# Substitutions in a minibinder for an IS200/IS605 family transposase

The binder covers an exposed stretch of β-sheet, with neighboring loops and helices, on an IS200/IS605 family transposase from Bacteroidales. All structures and binding outcomes here are computed predictions; none comes from an experiment.

Target sequence: MSHISLTYHIVWRTKFSHHTINVEHERDFYAYVYGFCKRKKCTLYRINSMPDHVHMCLELNPTIALSDFMKTLKQETSKWMKEHREWFPLFEAWGNGYVAFTYSTDARSNLINYIRNQKEHHRKVGFQKEIDKLLIKFKLDPNNNRFLDD

Starting binder, 91 residues: MFDEAYDMIDDIGDYLDENYSEESELAFLIREILEALYNLVEIVEETGINFPVKLILAYGDDDGNDRVEEYEIKTSEDYLSVLKSLMELVQ

Each round makes substitutions in the baseline, the best binder so far. They carry forward only if the variant becomes the new baseline.

## Round 1: L29V, E32K, I33L

Problem: In binder helix 2, L29 rests on target G97, Y98 and V99, and I33 on target V99 and F101. Binder E32 touches target V11 and hydrogen-bonds to H55. How do L29V, E32K and I33L fare?

Solution: The calculation strongly disfavors them and finds no reliable pose. Reshaping two hydrophobic contacts while reversing a charge may unseat the helix.

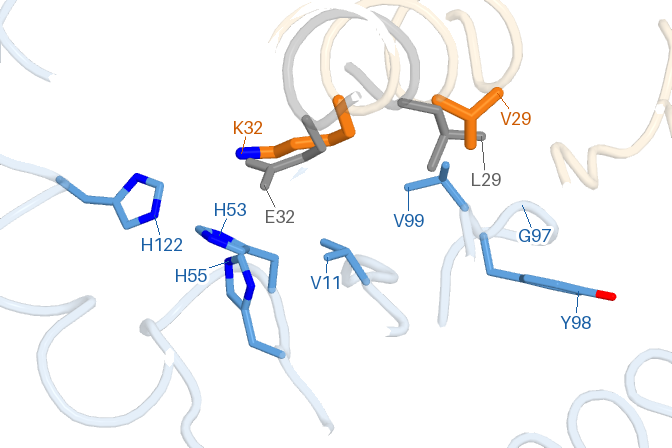
E32K and L29V near target V11, H55 and G97–V99, with old side chains gray, new ones orange and target residues blue. Here and below, any dashes link polar atoms that lie close in one sampled model; the text follows the consensus of the predictions, so the two can differ.

## Round 2: L29F, E32R, Y59L

Problem: L29F and E32R enlarge the side chains over target G97–V99 and V11, while Y59L replaces a strand residue grazing target G97. What happens?

Solution: The modelled interface deteriorates. The binder shifts, F29 reaches target W12, and R32 lacks the bond to target H55. The extra bulk may fit poorly against the sheet.

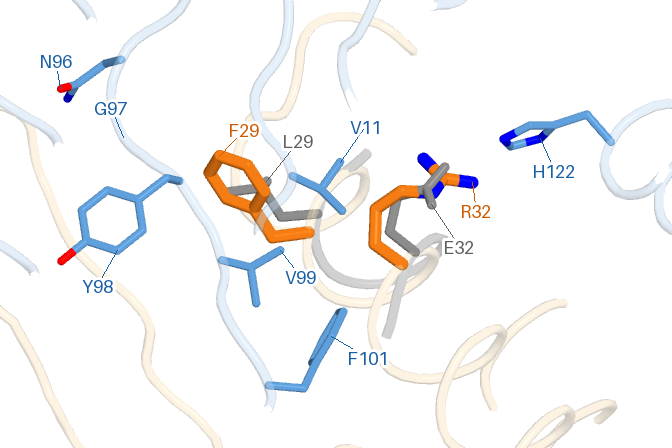
L29F and E32R beside target V11 and G97–V99.

## Round 3: S24D, E25N

Problem: Binder S24 only brushes target R13, whereas E25 forms a salt bridge with it and hydrogen-bonds to the target backbone at N96 and G97. What do S24D and E25N do?

Solution: They are predicted to be harmful. N25 hydrogen-bonds to target R13 and N96, but the salt bridge and G97 bond disappear. Glutamate's charge and reach probably both matter.

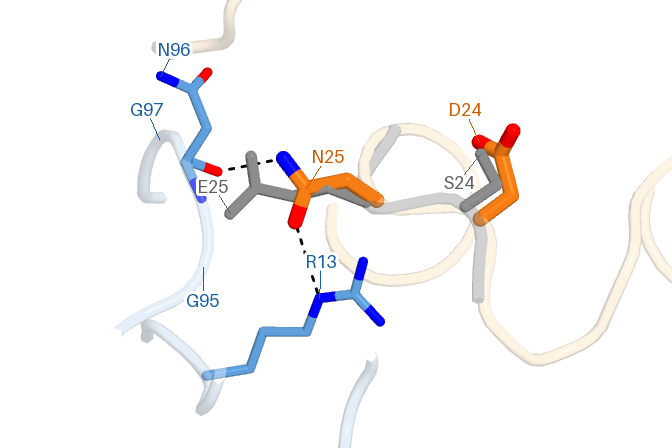
E25N and S24D near target R13 and G95–G97.

## Round 4: D14S, E23D, E25L

Problem: D14S lies off the interface, E23D shortens a loop residue touching target F16, and E25L replaces the partner of target R13. What follows?

Solution: The modelled interface deteriorates sharply. In a shifted pose, D23 loses target F16, and L25 touches target R13 and N96 without polar bonds, plausibly the larger cost.

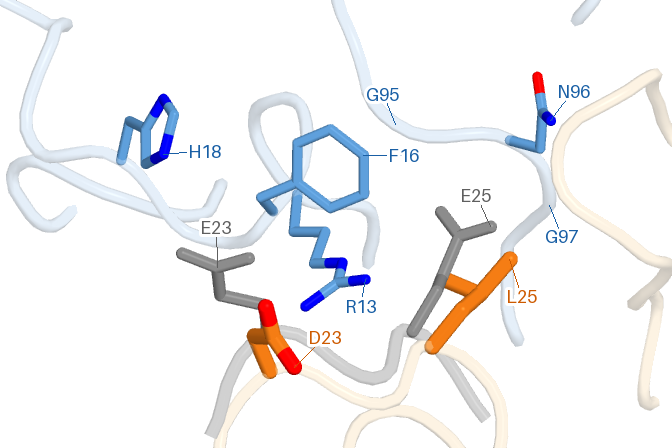
E25L and E23D near target R13, F16 and N96.

## Round 5: F2Y, G13A, E32Q

Problem: F2Y and G13A alter helix 1, where F2 has no steady contact and G13 grazes target K129. E32Q neutralizes the partner of target H55. What is the effect?

Solution: The set is predicted to be harmless, and the baseline stays. Q32 keeps target V11 but loses the H55 bond, suggesting that bond is dispensable.

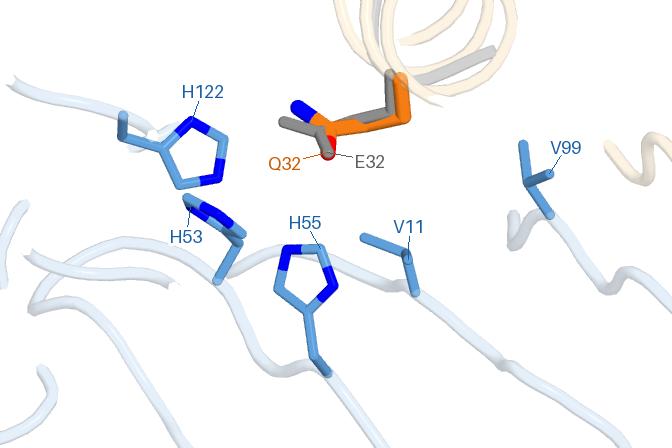
E32Q beside target V11 and H55.

## Round 6: L29I, I43N

Problem: L29I moves a side-chain branch over target G97–V99, and I43N makes a helix residue skimming target N110 polar. How does the pair fare?

Solution: It is strongly disfavored by the calculation, leaving no dependable pose. As with valine, branching near the backbone may suit position 29 poorly, though I43N could also be responsible.

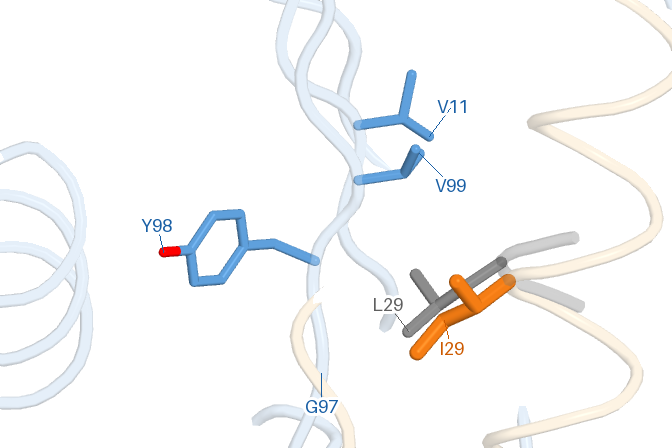
L29I near target V11 and G97–V99.

## Round 7: I56M, A58W

Problem: Binder strand residues I56 and A58 pair backbone to backbone with target A100 and Y98, respectively. What comes of I56M and A58W?

Solution: They are predicted to be very harmful. No convincing pose emerges; tryptophan may be too bulky to let the strands pair.

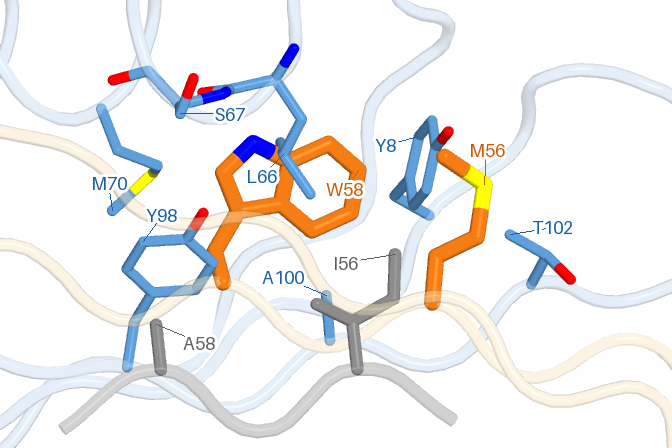
A58W and I56M overlaid on the baseline pose near target L66, Y98 and A100.

## Round 8: E23W, F28T

Problem: Binder E23 touches target F16 and bonds through its backbone to R13. Binder F28 lies against target V11, R13 and H53. How are E23W and F28T received?

Solution: The calculation disfavors them heavily and cannot place the binder reliably. Threonine probably cannot cover the ring's footprint, and tryptophan may crowd the loop.

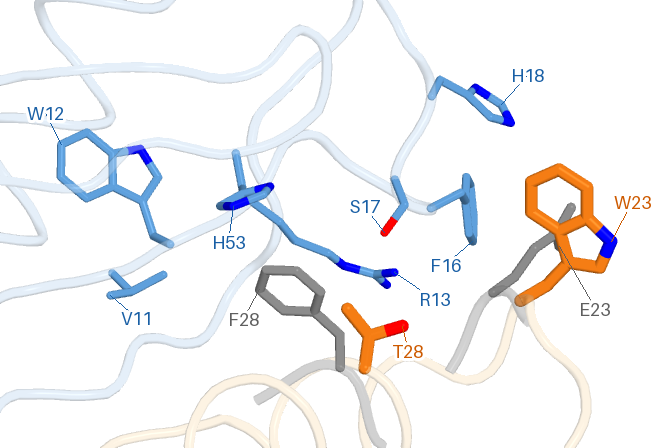
F28T and E23W overlaid on the baseline pose near target V11, R13, F16 and H53.

## Round 9: V53I, L55I

Problem: On the binder strand, V53 contacts target Y103 and L55 contacts target F101. What do V53I and L55I bring?

Solution: The modelled interface improves, and this variant becomes the baseline. Both residues keep their partners, while a shift loosens contacts with target H121 and Y114. Isoleucine's preference for strands may help, but the contacts do not explain the gain.

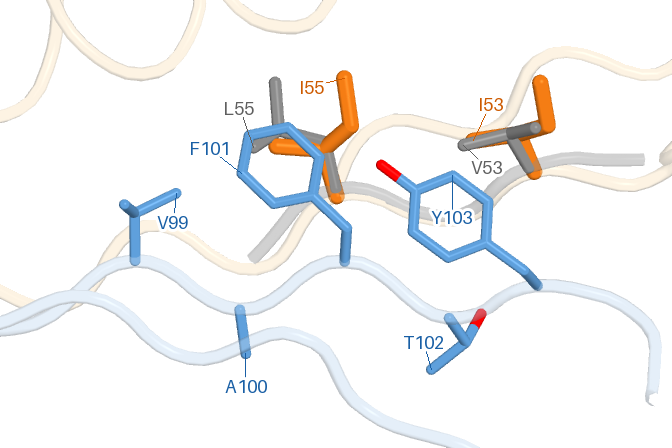
L55I and V53I against target F101 and Y103.

## Round 10: F51I, K54G, A58V

Problem: Binder loop residue F51 has no steady contact; K54 and A58 pair with and lean on target T102 and Y98. How do F51I, K54G and A58V fare?

Solution: The calculation favors them, and all three enter the baseline. Backbone pairing survives, the pose moves, I51 grazes target A107 and I53 gains target F101. The strand may settle more snugly, though no single substitution can be credited.

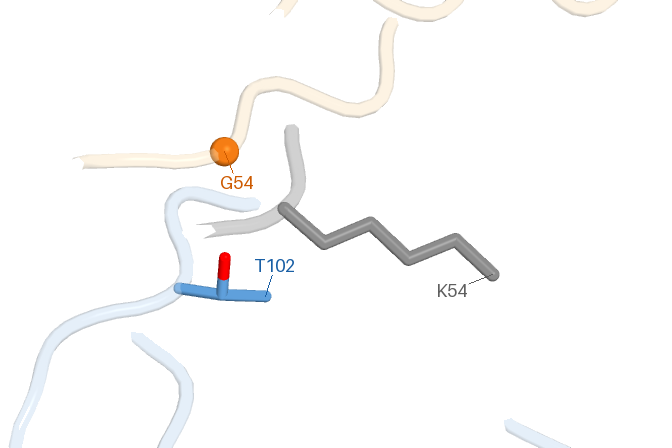
K54G opposite target T102.

## Round 11: P52N, G54S

Problem: Binder P52 brushes target T102 and Y103, and the backbone of G54 bonds to target T102. What do P52N and G54S change?

Solution: The prediction is essentially unchanged, so neither is kept. The binder shifts and N52 pairs with target S104, while S54 loses part of the bonding to target T102. These effects may cancel.

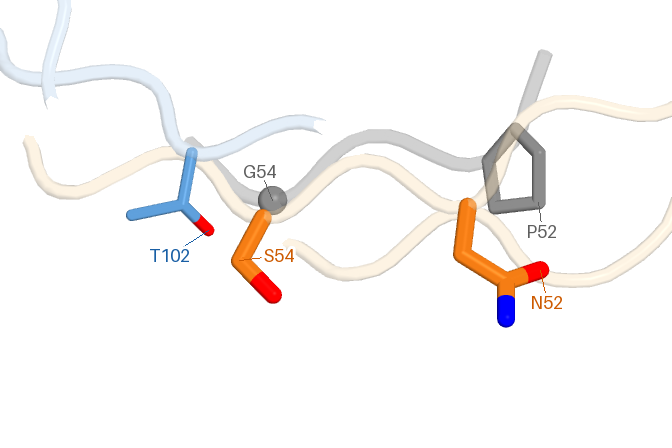
G54S and P52N near target T102.

## Round 12: E35K, I43W, P52W

Problem: Binder E35 skims target Y114, H121 and H122, I43 has no steady contact, and P52 skims target T102 and Y103. What follows from E35K, I43W and P52W?

Solution: Together they are predicted to be severely harmful, with no trustworthy pose. Even lightly engaged positions may lack room for tryptophan.

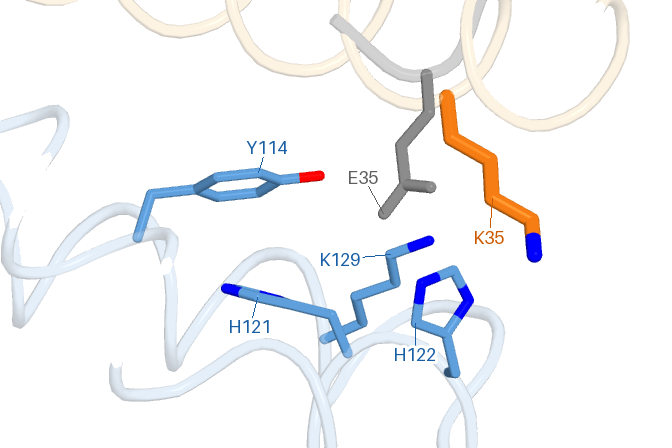
E35K overlaid on the baseline pose near target Y114, H121 and H122.

## Round 13: E25K, L29G

Problem: E25K reverses the charge facing target R13, and L29G removes the side chain covering target G97–V99. What is the result?

Solution: The modelled interface deteriorates greatly. Both positions retain only glancing contacts. Lysine likely repels target R13, while glycine probably leaves a gap and weakens the helix.

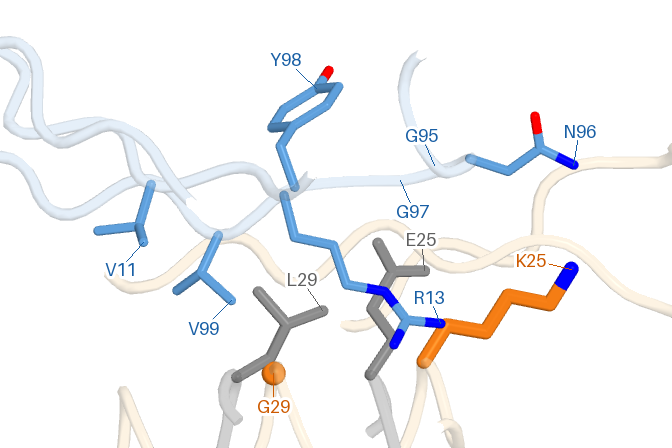
E25K and L29G near target R13 and G95–V99.

## Round 14: Y38N, I43D, I55L

Problem: Y38N and I43D alter helix residues without steady contacts, and I55L restores leucine against target F101. How does this compare?

Solution: It is disfavored by the calculation. L55 still meets target F101, but packing against target F16 and G97 is reduced. This fits a preference for isoleucine at binder position 55, although the helix substitutions may contribute.

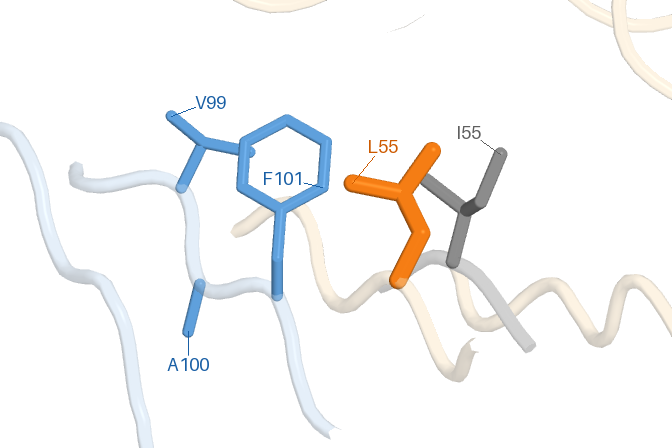
I55L beside target F101.

## Round 15: E25Y, E32M, N39E

Problem: Binder E25 bridges to target R13, E32 touches target V11, and N39 now only grazes target Y114. What do E25Y, E32M and N39E do?

Solution: The calculation strongly disfavors them. The binder shifts, with M32 still on target V11 and E39 brushing target K137. Y25 hydrogen-bonds to the target backbone at R13 and G97, which may not compensate for the missing salt bridge.

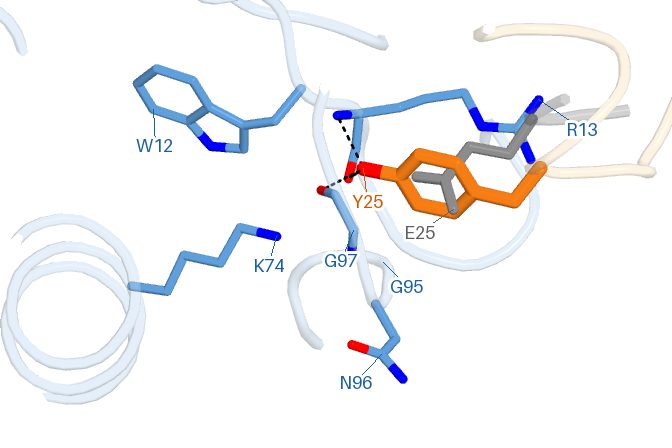
E25Y near target R13 and G95–G97.

## Round 16: E35L, I53V, V58A

Problem: E35L replaces a charge skimming target Y114, H121 and H122. I53V and V58A restore smaller residues against target F101 and Y103, and against Y98, respectively. What happens?

Solution: The set is predicted to be helpful and becomes the baseline. L35 has no steady contact, V53 keeps only target Y103, and A58 still pairs with target Y98. The contacts offer no explanation; leucine may stabilize the helix.

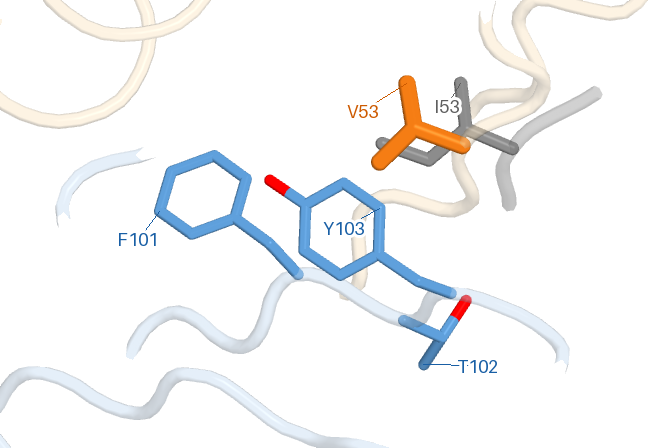
I53V near target F101 and Y103.

## Round 17: E23W, E25Q, A58I

Problem: Binder E23 and E25 engage target R13 by backbone bond and salt bridge, and A58 pairs with target Y98. How do E23W, E25Q and A58I fare?

Solution: They are predicted to be highly harmful, and no reliable pose remains. Losing the charge is a plausible cause, as is added bulk at the other two positions.

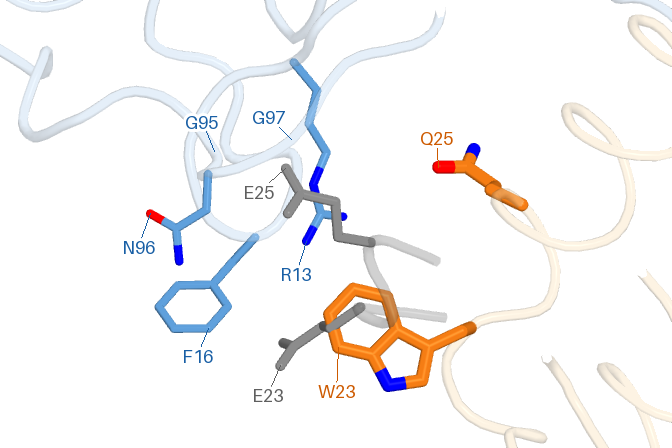
E25Q and E23W overlaid on the baseline pose near target R13, F16 and G95–G97.

## The resulting design and what the target wants

The best design comes from round 16: MFDEAYDMIDDIGDYLDENYSEESELAFLIREILLALYNLVEIVEETGINIPVGIILAYGDDDGNDRVEEYEIKTSEDYLSVLKSLMELVQ

It carries E35L, F51I, K54G and L55I, and the calculation favors it far above the start. Its confidently modelled interface also includes a target helix. Binder L40, I43 and I51 gather on target F138, while binder E42 and E46 form salt bridges with target K137 and K133.

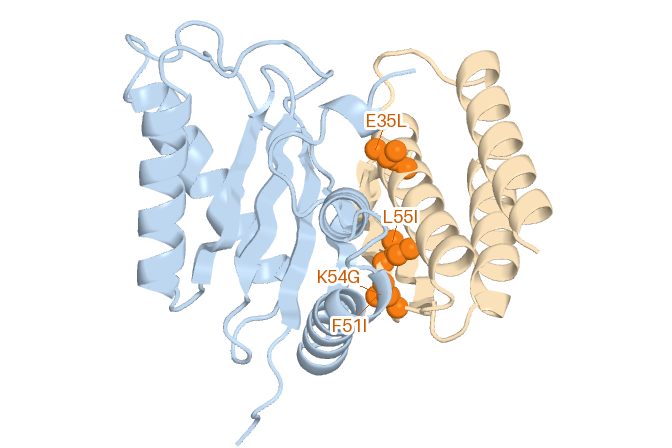
The final complex, with the target pale blue, the binder pale orange and side chains differing from the start as orange spheres.

The predictions favor a binder helix with glutamate at 25 for target R13 and the N96–G97 backbone, and leucine at 29 over target G97–V99. Every variant replacing either is disfavored, though always alongside other substitutions. Hydrophobic binder residues F28, I33 and A36 cover target V11, V99 and F101, while binder position 32 tolerates glutamine.

They also favor a binder strand paired with target Y98, A100 and T102, carrying valine or isoleucine at 53, isoleucine at 55, glycine or serine at 54, and alanine or valine at 58. The calculations argue against positive charge at binder positions 25 and 32 and against tryptophan at 23, 43, 52 and 58, although each is seen only in combination.